# A helical minibinder against the DjlA N-terminal domain

An arginine projects from a helix of the target, its charged tip carried on a long, partly nonpolar stalk. Beside it runs a strip of hydrophobic side chains, bordered by acidic residues and a short loop. This site belongs to a co-chaperone DjlA N-terminal domain-containing protein from Limnothrix, and the binder is a helical miniprotein of 67 residues.

Target sequence: MGLLDSVFRKATPDGTITLSSPEAFAAILVIAMAADGYATDEEVRTLRDSLYRMQLFKRFDEEHMAKMIDKLLGIMQSQGPDALFQGAQVALPEDLRETAYAVAADMTLTDGTLDASEQEFLTELASALAISPQTAELLITAMTIKNRG

Starting binder: MSEFDRLKAAYEREKNRLERELAAAAGDSGRRVDIEWKLVAAKLRFYIKILQSPKLQKAYYKWLRSQ

Backbone model:
Amino acid sequence: MGLLDSVFRKATPDGTITLSSPEAFAAILVIAMAADGYATDEEVRTLRDSLYRMQLFKRFDEEHMAKMIDKLLGIMQSQGPDALFQGAQVALPEDLRETAYAVAADMTLTDGTLDASEQEFLTELASALAISPQTAELLITAMTIKNRG
Amino acid sequence: MSEFDRLKAAYEREKNRLERELAAAAGDSGRRVDIEWKLVAAKLRFYIKILQSPKLQKAYYKWLRSQ
């Protein structure tokens, strides 16, 4: 068993979770942090900073962004990570799938290494987001290079 | 005292501390934002520990149902 079983375990919620595009993107990152198994102050700061660099969040001030993340955590706690991921998968704009994967990989590679469970999570994430293995490998390589140093 | 009880108590202590700081920061929007993000981080850390153990997950959902 790894973090994969905990994050992608099917829940049996009543009804479909509806997310906005910003919420869907942020949910992917929250799930990646949960799968990584660490939520250090640095990782939460990286999440915050990654969101603020994107045009998708230009209307969000700091308070609205924190409340959005808290909402997503509440959904994950009440309905499970699988239900949150399914809602994000449906709502995530197609042209942001590779972006979400790249940012999730960047966060996972904070100290430049991937353990086996992190590798498995990123492989499953790429498949779930319909990202080719070739593109996923290129993005992992790019983020590994970025995190040197 | 169970592992879940210890984790929940630790989370509740941190949450209560941060909530008191938030109330004390009325009118200081920069400080309030910092505290809100610390509350997010505390909740995320608590939930991550629960996700990594089927035993903790069972205890957590039992506790939720008792509310």

All structures and binding outcomes here come from computed models of the complex, and none is measured. Each design is made from, and compared with, the best one so far, called the working design. Mutations always refer to the binder.

## 1. W37A

Binder W37, on helix 2, lies against target V44, R48, M65, A66 and I69 and hydrogen-bonds to E62. With W37A, the design likely ranks far below the starting binder. No reliable placement emerges, probably because a methyl group cannot cover the surface that the indole buries. The starting binder remains the working design.

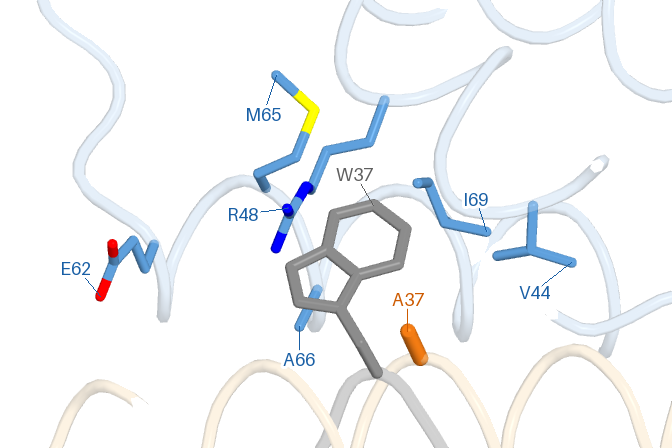
W37A beside target V44, R48, E62, M65, A66 and I69, with the old side chain gray, the new one orange and target residues blue. These views use one predicted model apiece and draw its polar contacts as dashes; the text counts only contacts that most of the models share.

## 2. R45P and Y47F

Binder R45 pairs with target D41 and hydrogen-bonds to the A39 backbone, while binder Y47 bonds to the backbone of target M76. The predicted outcome for engagement of the target is a loss, and the pair is dropped. The complex cannot be modelled with confidence. Proline may distort helix 2, but both mutations remove polar groups, so neither can be singled out.

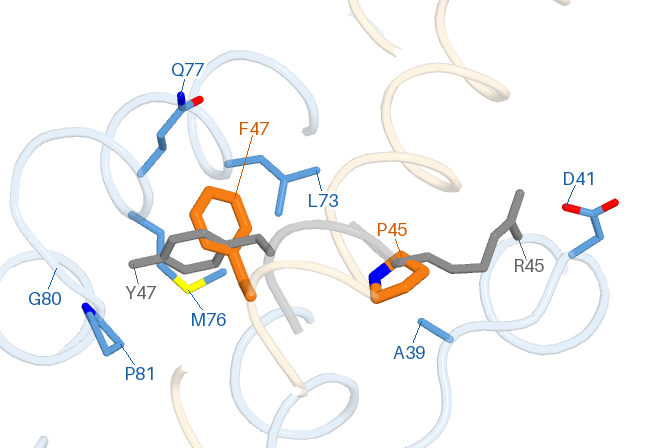
R45P and Y47F near target A39, D41, M76 and Q77.

## 3. E36M

Binder E36 sits close to another negative charge, target E63. Calculations indicate that E36M strongly favors complex formation, and it enters the working design. The methionine rests on target E63, A66 and K67. Elsewhere, binder L51 reaches target L3, and binder V40 leaves target A66. The gain plausibly comes from exchanging repulsion for flexible, neutral packing.

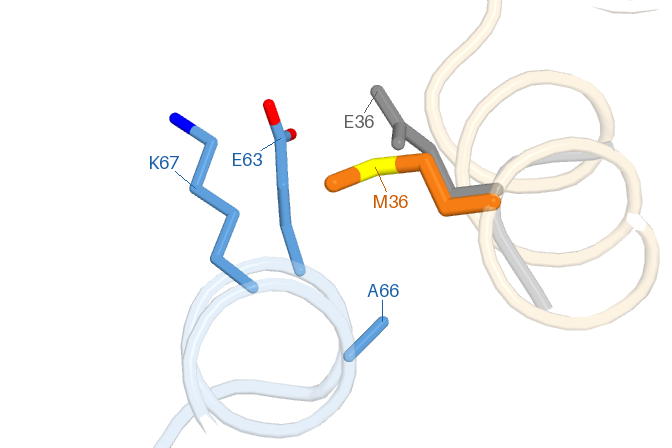
E36M beside target E63, A66 and K67.

## 4. L44E

The mutation is L44E, at a leucine nestled among target M33, A39 and L73. Predicted affinity worsens sharply, and leucine stays. The glutamate still touches target M33 and A39, but loses L73 and approaches E43. A carboxylate here probably pays both for shedding water and for meeting a like charge.

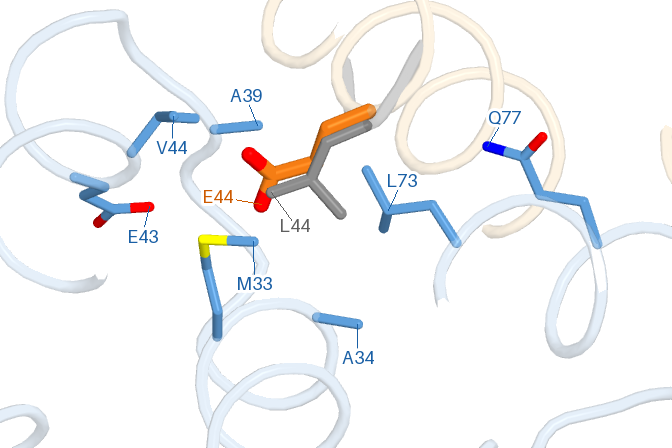
L44E among target M33, A39, E43 and L73.

## 5. Y47F and Y60F

Binder Y47 and Y60 hydrogen-bond to the backbones of target M76 and Q77, respectively. Changing both to phenylalanine is expected to weaken binding, so the tyrosines remain. The rings keep their packing while the hydrogen bonds disappear, which suggests that at least one hydroxyl is useful.

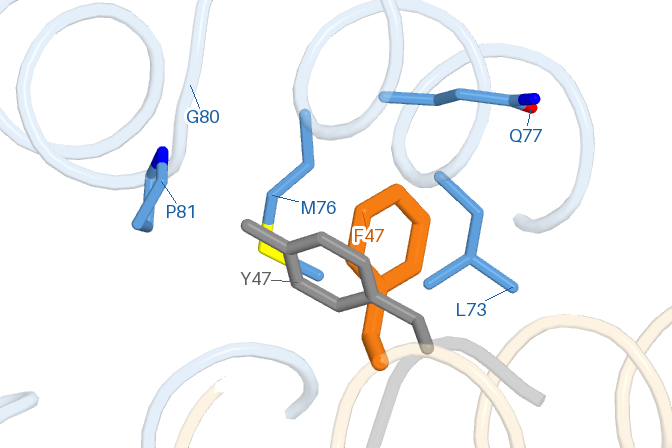
Y47F beside target L73, M76 and Q77.

## 6. P54K

Binder P54, in helix 3, makes no lasting contact with the target. The modelled effect of P54K on binding is neutral, and it is not adopted. Lysine finds no partner either, as suits a position outside the interface.

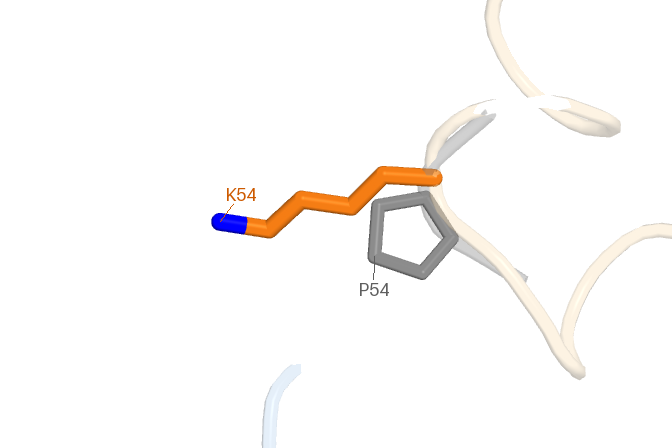
P54K, with no target residue near enough to draw.

## 7. Y47K and L64S

Binder Y47 lies against target M76 and Q77, while binder L64 only grazes target Q77 and S78. With Y47K and L64S, the binder likely ranks below the working design, which stands. The lysine touches target L73, the serine has no stable partner, and the binder shifts. New polar contacts form with target R48 and Y52, but binder M36 leaves target A66 and K67, and binder R32 loses its salt bridge to target E63. Removing the ring may unsettle the whole helix, though L64S could contribute.

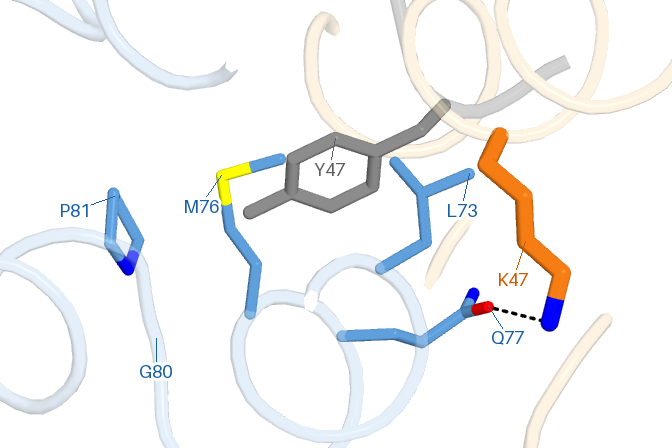
Y47K near target L73, M76 and Q77.

## 8. V33S and Y47I

Binder V33 touches target E62, and binder Y47 bonds to the target M76 backbone. The computed outcome of V33S with Y47I is essentially no change in engagement, and neither is kept. Serine hydrogen-bonds to target E62, while isoleucine gives up the backbone bond but contacts target L73, M76 and Q77. The new interactions may offset the lost one.

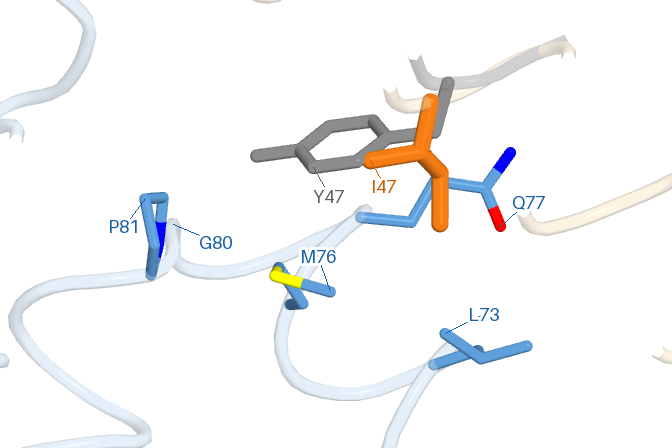
Y47I against target L73, M76 and Q77.

## 9. R32M

Binder R32 forms a salt bridge with target E63. Calculations indicate that R32M strongly disfavors complex formation, so arginine is retained. Methionine makes no persistent contact, and the lost charge pairing at this acidic edge is the likely cause.

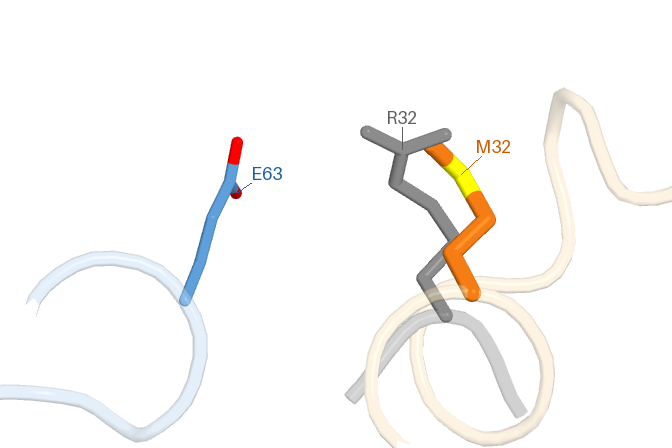
R32M near target E63.

## 10. S29P and V40I

Here S29P alters a residue with no regular target partner, and V40I one that touches target I69. Predicted affinity improves, and both join the working design. Proline stays clear of the target, whereas isoleucine spans target A66, I69, D70 and L73. Binder D34 also gains a salt bridge to target R48. Fuller packing by the larger side chain is a plausible explanation, although proline may help by stiffening the start of helix 2.

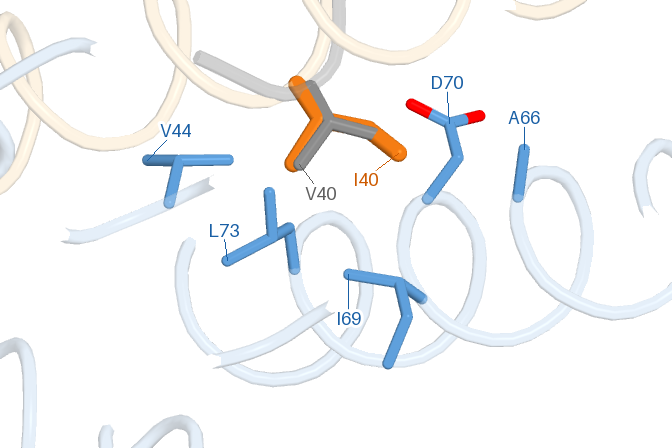
V40I against target A66, I69, D70 and L73.

## 11. V33K and W37E

Binder V33 touches target E62 and E63, and binder W37 covers the patch around target V44 and I69. Together, V33K and W37E are expected to weaken binding greatly, and both are discarded. The glutamate forms salt bridges with target R45 and R48 but abandons M65, A66 and I69, while the lysine brings positive charge near target R48. The new ion pairs apparently cannot make up for lost burial and added repulsion.

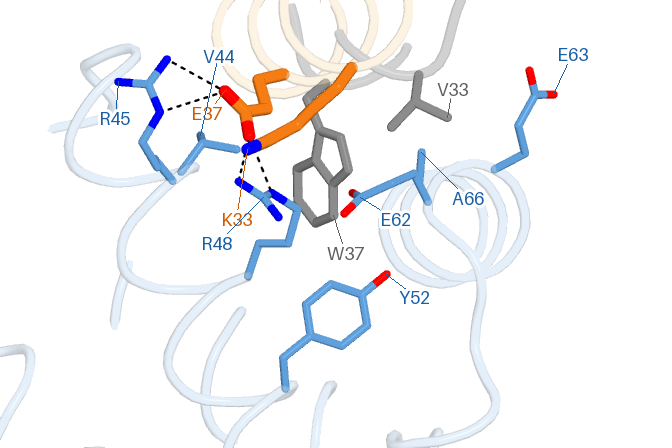
W37E and V33K near target V44, R45, R48 and E62.

## 12. I40T and L51Q

Binder I40 contacts target A66, I69, D70 and L73, and binder L51 now rests on target L4. The predicted effect of I40T with L51Q is strongly detrimental, and the working design stands. Threonine keeps only target I69 and L73, glutamine merely brushes target L3, and binder Y47 loses its backbone bond. Both mutations put polar groups against nonpolar surface, so either could be responsible.

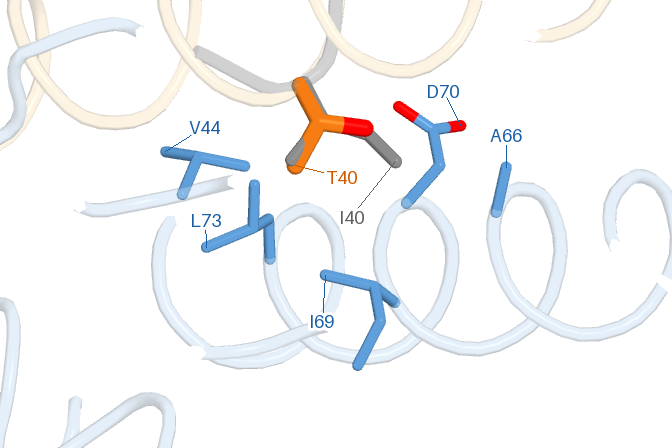
I40T beside target A66, I69, D70 and L73.

## 13. R31L

Binder R31 has no consistent partner on the target. With R31L, the binder likely ranks alongside the working design, and the mutation is left out. Leucine makes no contact either. The contrast with binder R32 suggests that an arginine here helps chiefly when it reaches an acid.

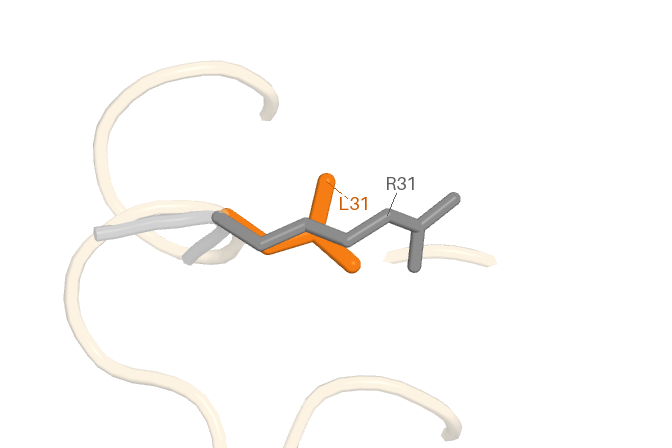
R31L, with no target residue close enough to show.

## 14. F4L and Q57L

Neither binder F4, in helix 1, nor binder Q57, in helix 3, stays in touch with the target. The predicted outcome of changing both to leucine is improved engagement, and both are carried forward. The leucines make no steady contacts themselves, but binder Y61 now bonds to the target M76 backbone and leans on target Q77. Helix 3 may settle differently, though the contacts do not reveal how, or through which mutation.

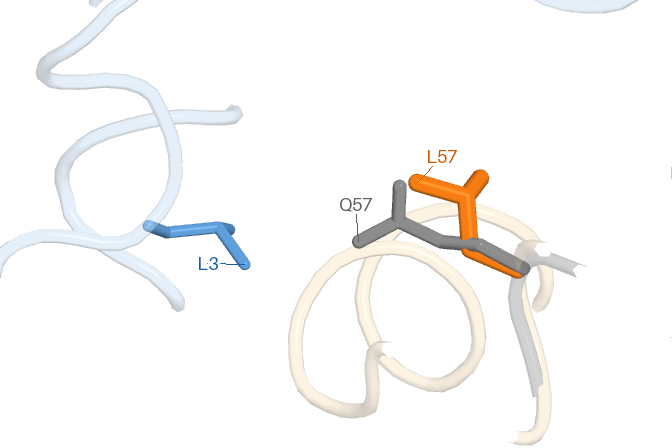
Q57L with target L3.

## 15. W37D and Y47R

Binder W37 lies between target V44, R48 and their neighbors, and binder Y47 meets target M76 and Q77. Calculations indicate that W37D with Y47R heavily disfavors complex formation, and the pair is rejected. No dependable binding geometry is found, probably because charged groups replace aromatic surfaces at separate points along helix 2.

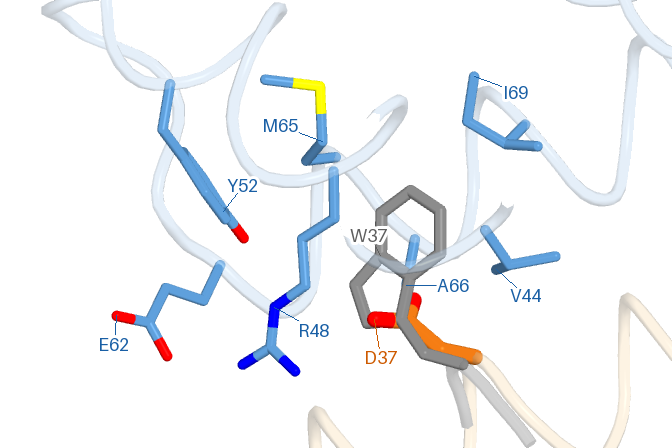
W37D, laid onto the earlier design's pose, near target V44, R48, M65 and I69.

## 16. F46R and I48Y

The mutations are F46R, at a residue that skims target Q77, and I48Y, at one fitted against target A34 and G37. Predicted affinity falls steeply, and neither is retained. Arginine finds no partner, while tyrosine leaves target A34, bonds to the G37 backbone and touches Y38. The binder shifts, and its R45 and Y61 lose their bonds to the target backbone. The ring may be too large for this spot, though F46R is not cleared.

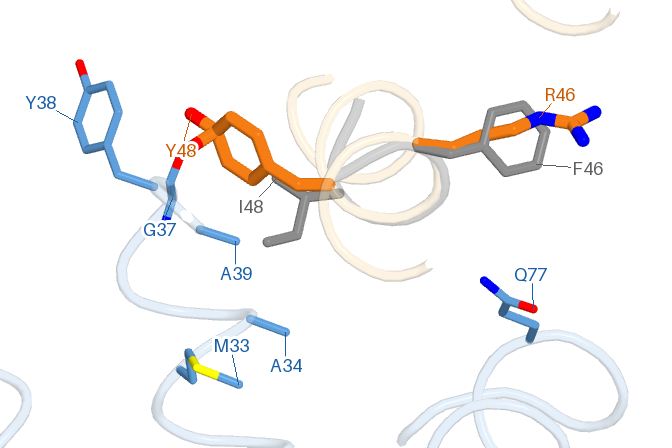
I48Y and F46R near target A34, G37, Y38 and Q77.

## 17. M36E

Binder M36 lies across target E63, A66 and K67. Restoring glutamate with M36E is expected to weaken binding, so methionine stays. The acid again faces target E63, and binder D34 loses its salt bridge to target R48. This supports the reading of design 3, that neutral packing suits the position better than negative charge.

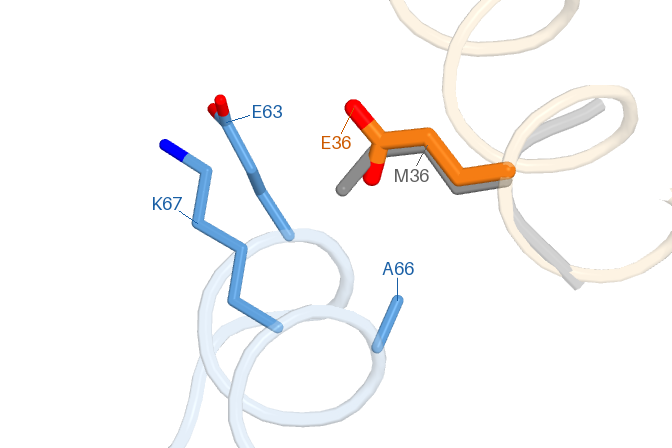
M36E beside target E63, A66 and K67.

## 18. Y47N and L51F

Binder Y47 bonds to the target M76 backbone, and binder L51 touches target L3 and P81. The computed effect of Y47N with L51F is severely detrimental, and both are set aside. Asparagine bonds to the target L73 backbone instead, and phenylalanine adds contact with target M76. Other contacts form at target Q77, but binder V33, D34 and Q52 lose their links to target E63, R48 and G37, respectively. The local gains may come at the expense of the wider fit.

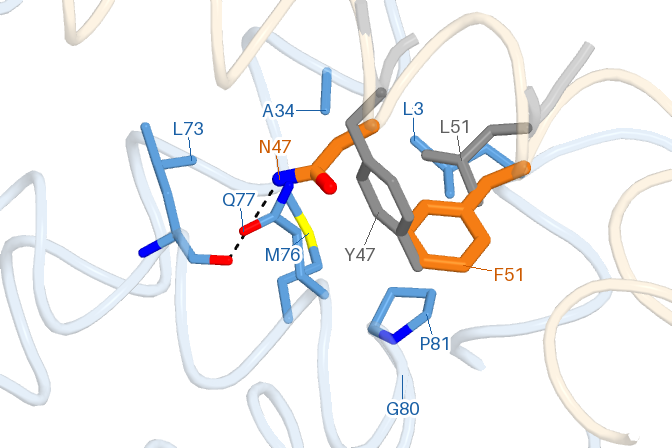
Y47N and L51F near target L3, L73, M76 and P81.

## 19. L44S and F46R

Binder L44 sits among target M33, A39 and L73, while binder F46 scarcely reaches target Q77. With L44S and F46R, the binder likely ranks below the working design, which is kept. It docks differently, with serine in glancing contact with target V30, A34, M76 and F85, and arginine unengaged. Loss of hydrophobic bulk would agree with design 4, although F46R is never tested alone.

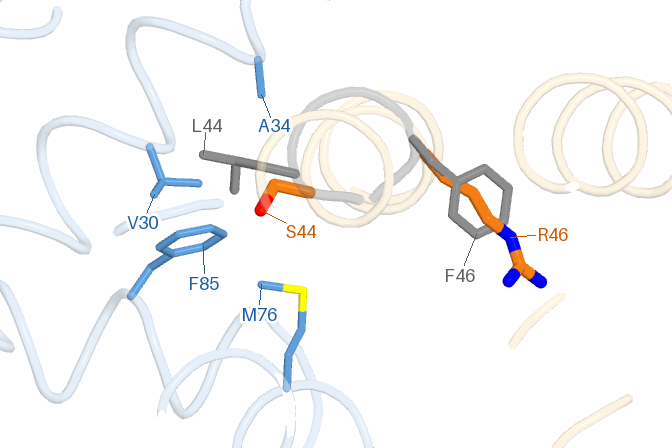
L44S and F46R, with the old binder laid onto the new pose, near target V30, A34, M76 and F85.

## The final design

Design 14 is the best overall, carrying F4L, S29P, E36M, V40I and Q57L. It is predicted to bind far better than the starting binder, and its interface is modelled with confidence.

Final sequence: MSELDRLKAAYEREKNRLERELAAAAGDPGRRVDIMWKLIAAKLRFYIKILQSPKLLKAYYKWLRSQ

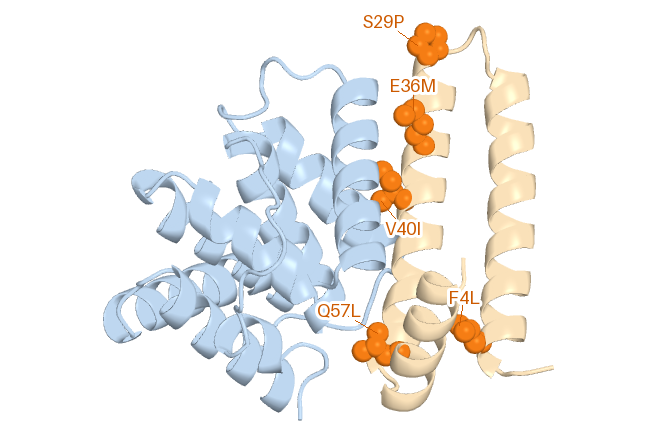
The final complex, with the target pale blue, the binder pale orange and side chains that differ from the start as orange spheres.

## What this target wants

The predictions favor a hydrophobic face along binder helix 2, with a large aromatic at 37, leucine at 44 and a neutral, flexible methionine at 36. Single mutations support each of these. Paired mutations suggest aliphatic side chains at 40, 48 and 51, with isoleucine preferred at 40.

Around that face, the models favor complementary charges. The clearest case is binder R32 near target E63, although that bridge is not a steady contact in the final model. There, binder D34, K43 and R45 pair with target R48, D70 and D41, respectively, and binder Y47 and Y61 hydrogen-bond to the target backbone around M76. Position 47 seems to need nonpolar bulk, from tyrosine or, at least alongside V33S, isoleucine.

The predictions disfavor acids at binder positions 36 and 44 and any tested replacement of W37. Less certainly, they also disfavor polar residues at 40 and 51, a bulky ring at 48 and proline in the middle of helix 2. A new salt bridge or hydrogen bond is not expected to help when it costs the packing of the hydrophobic face.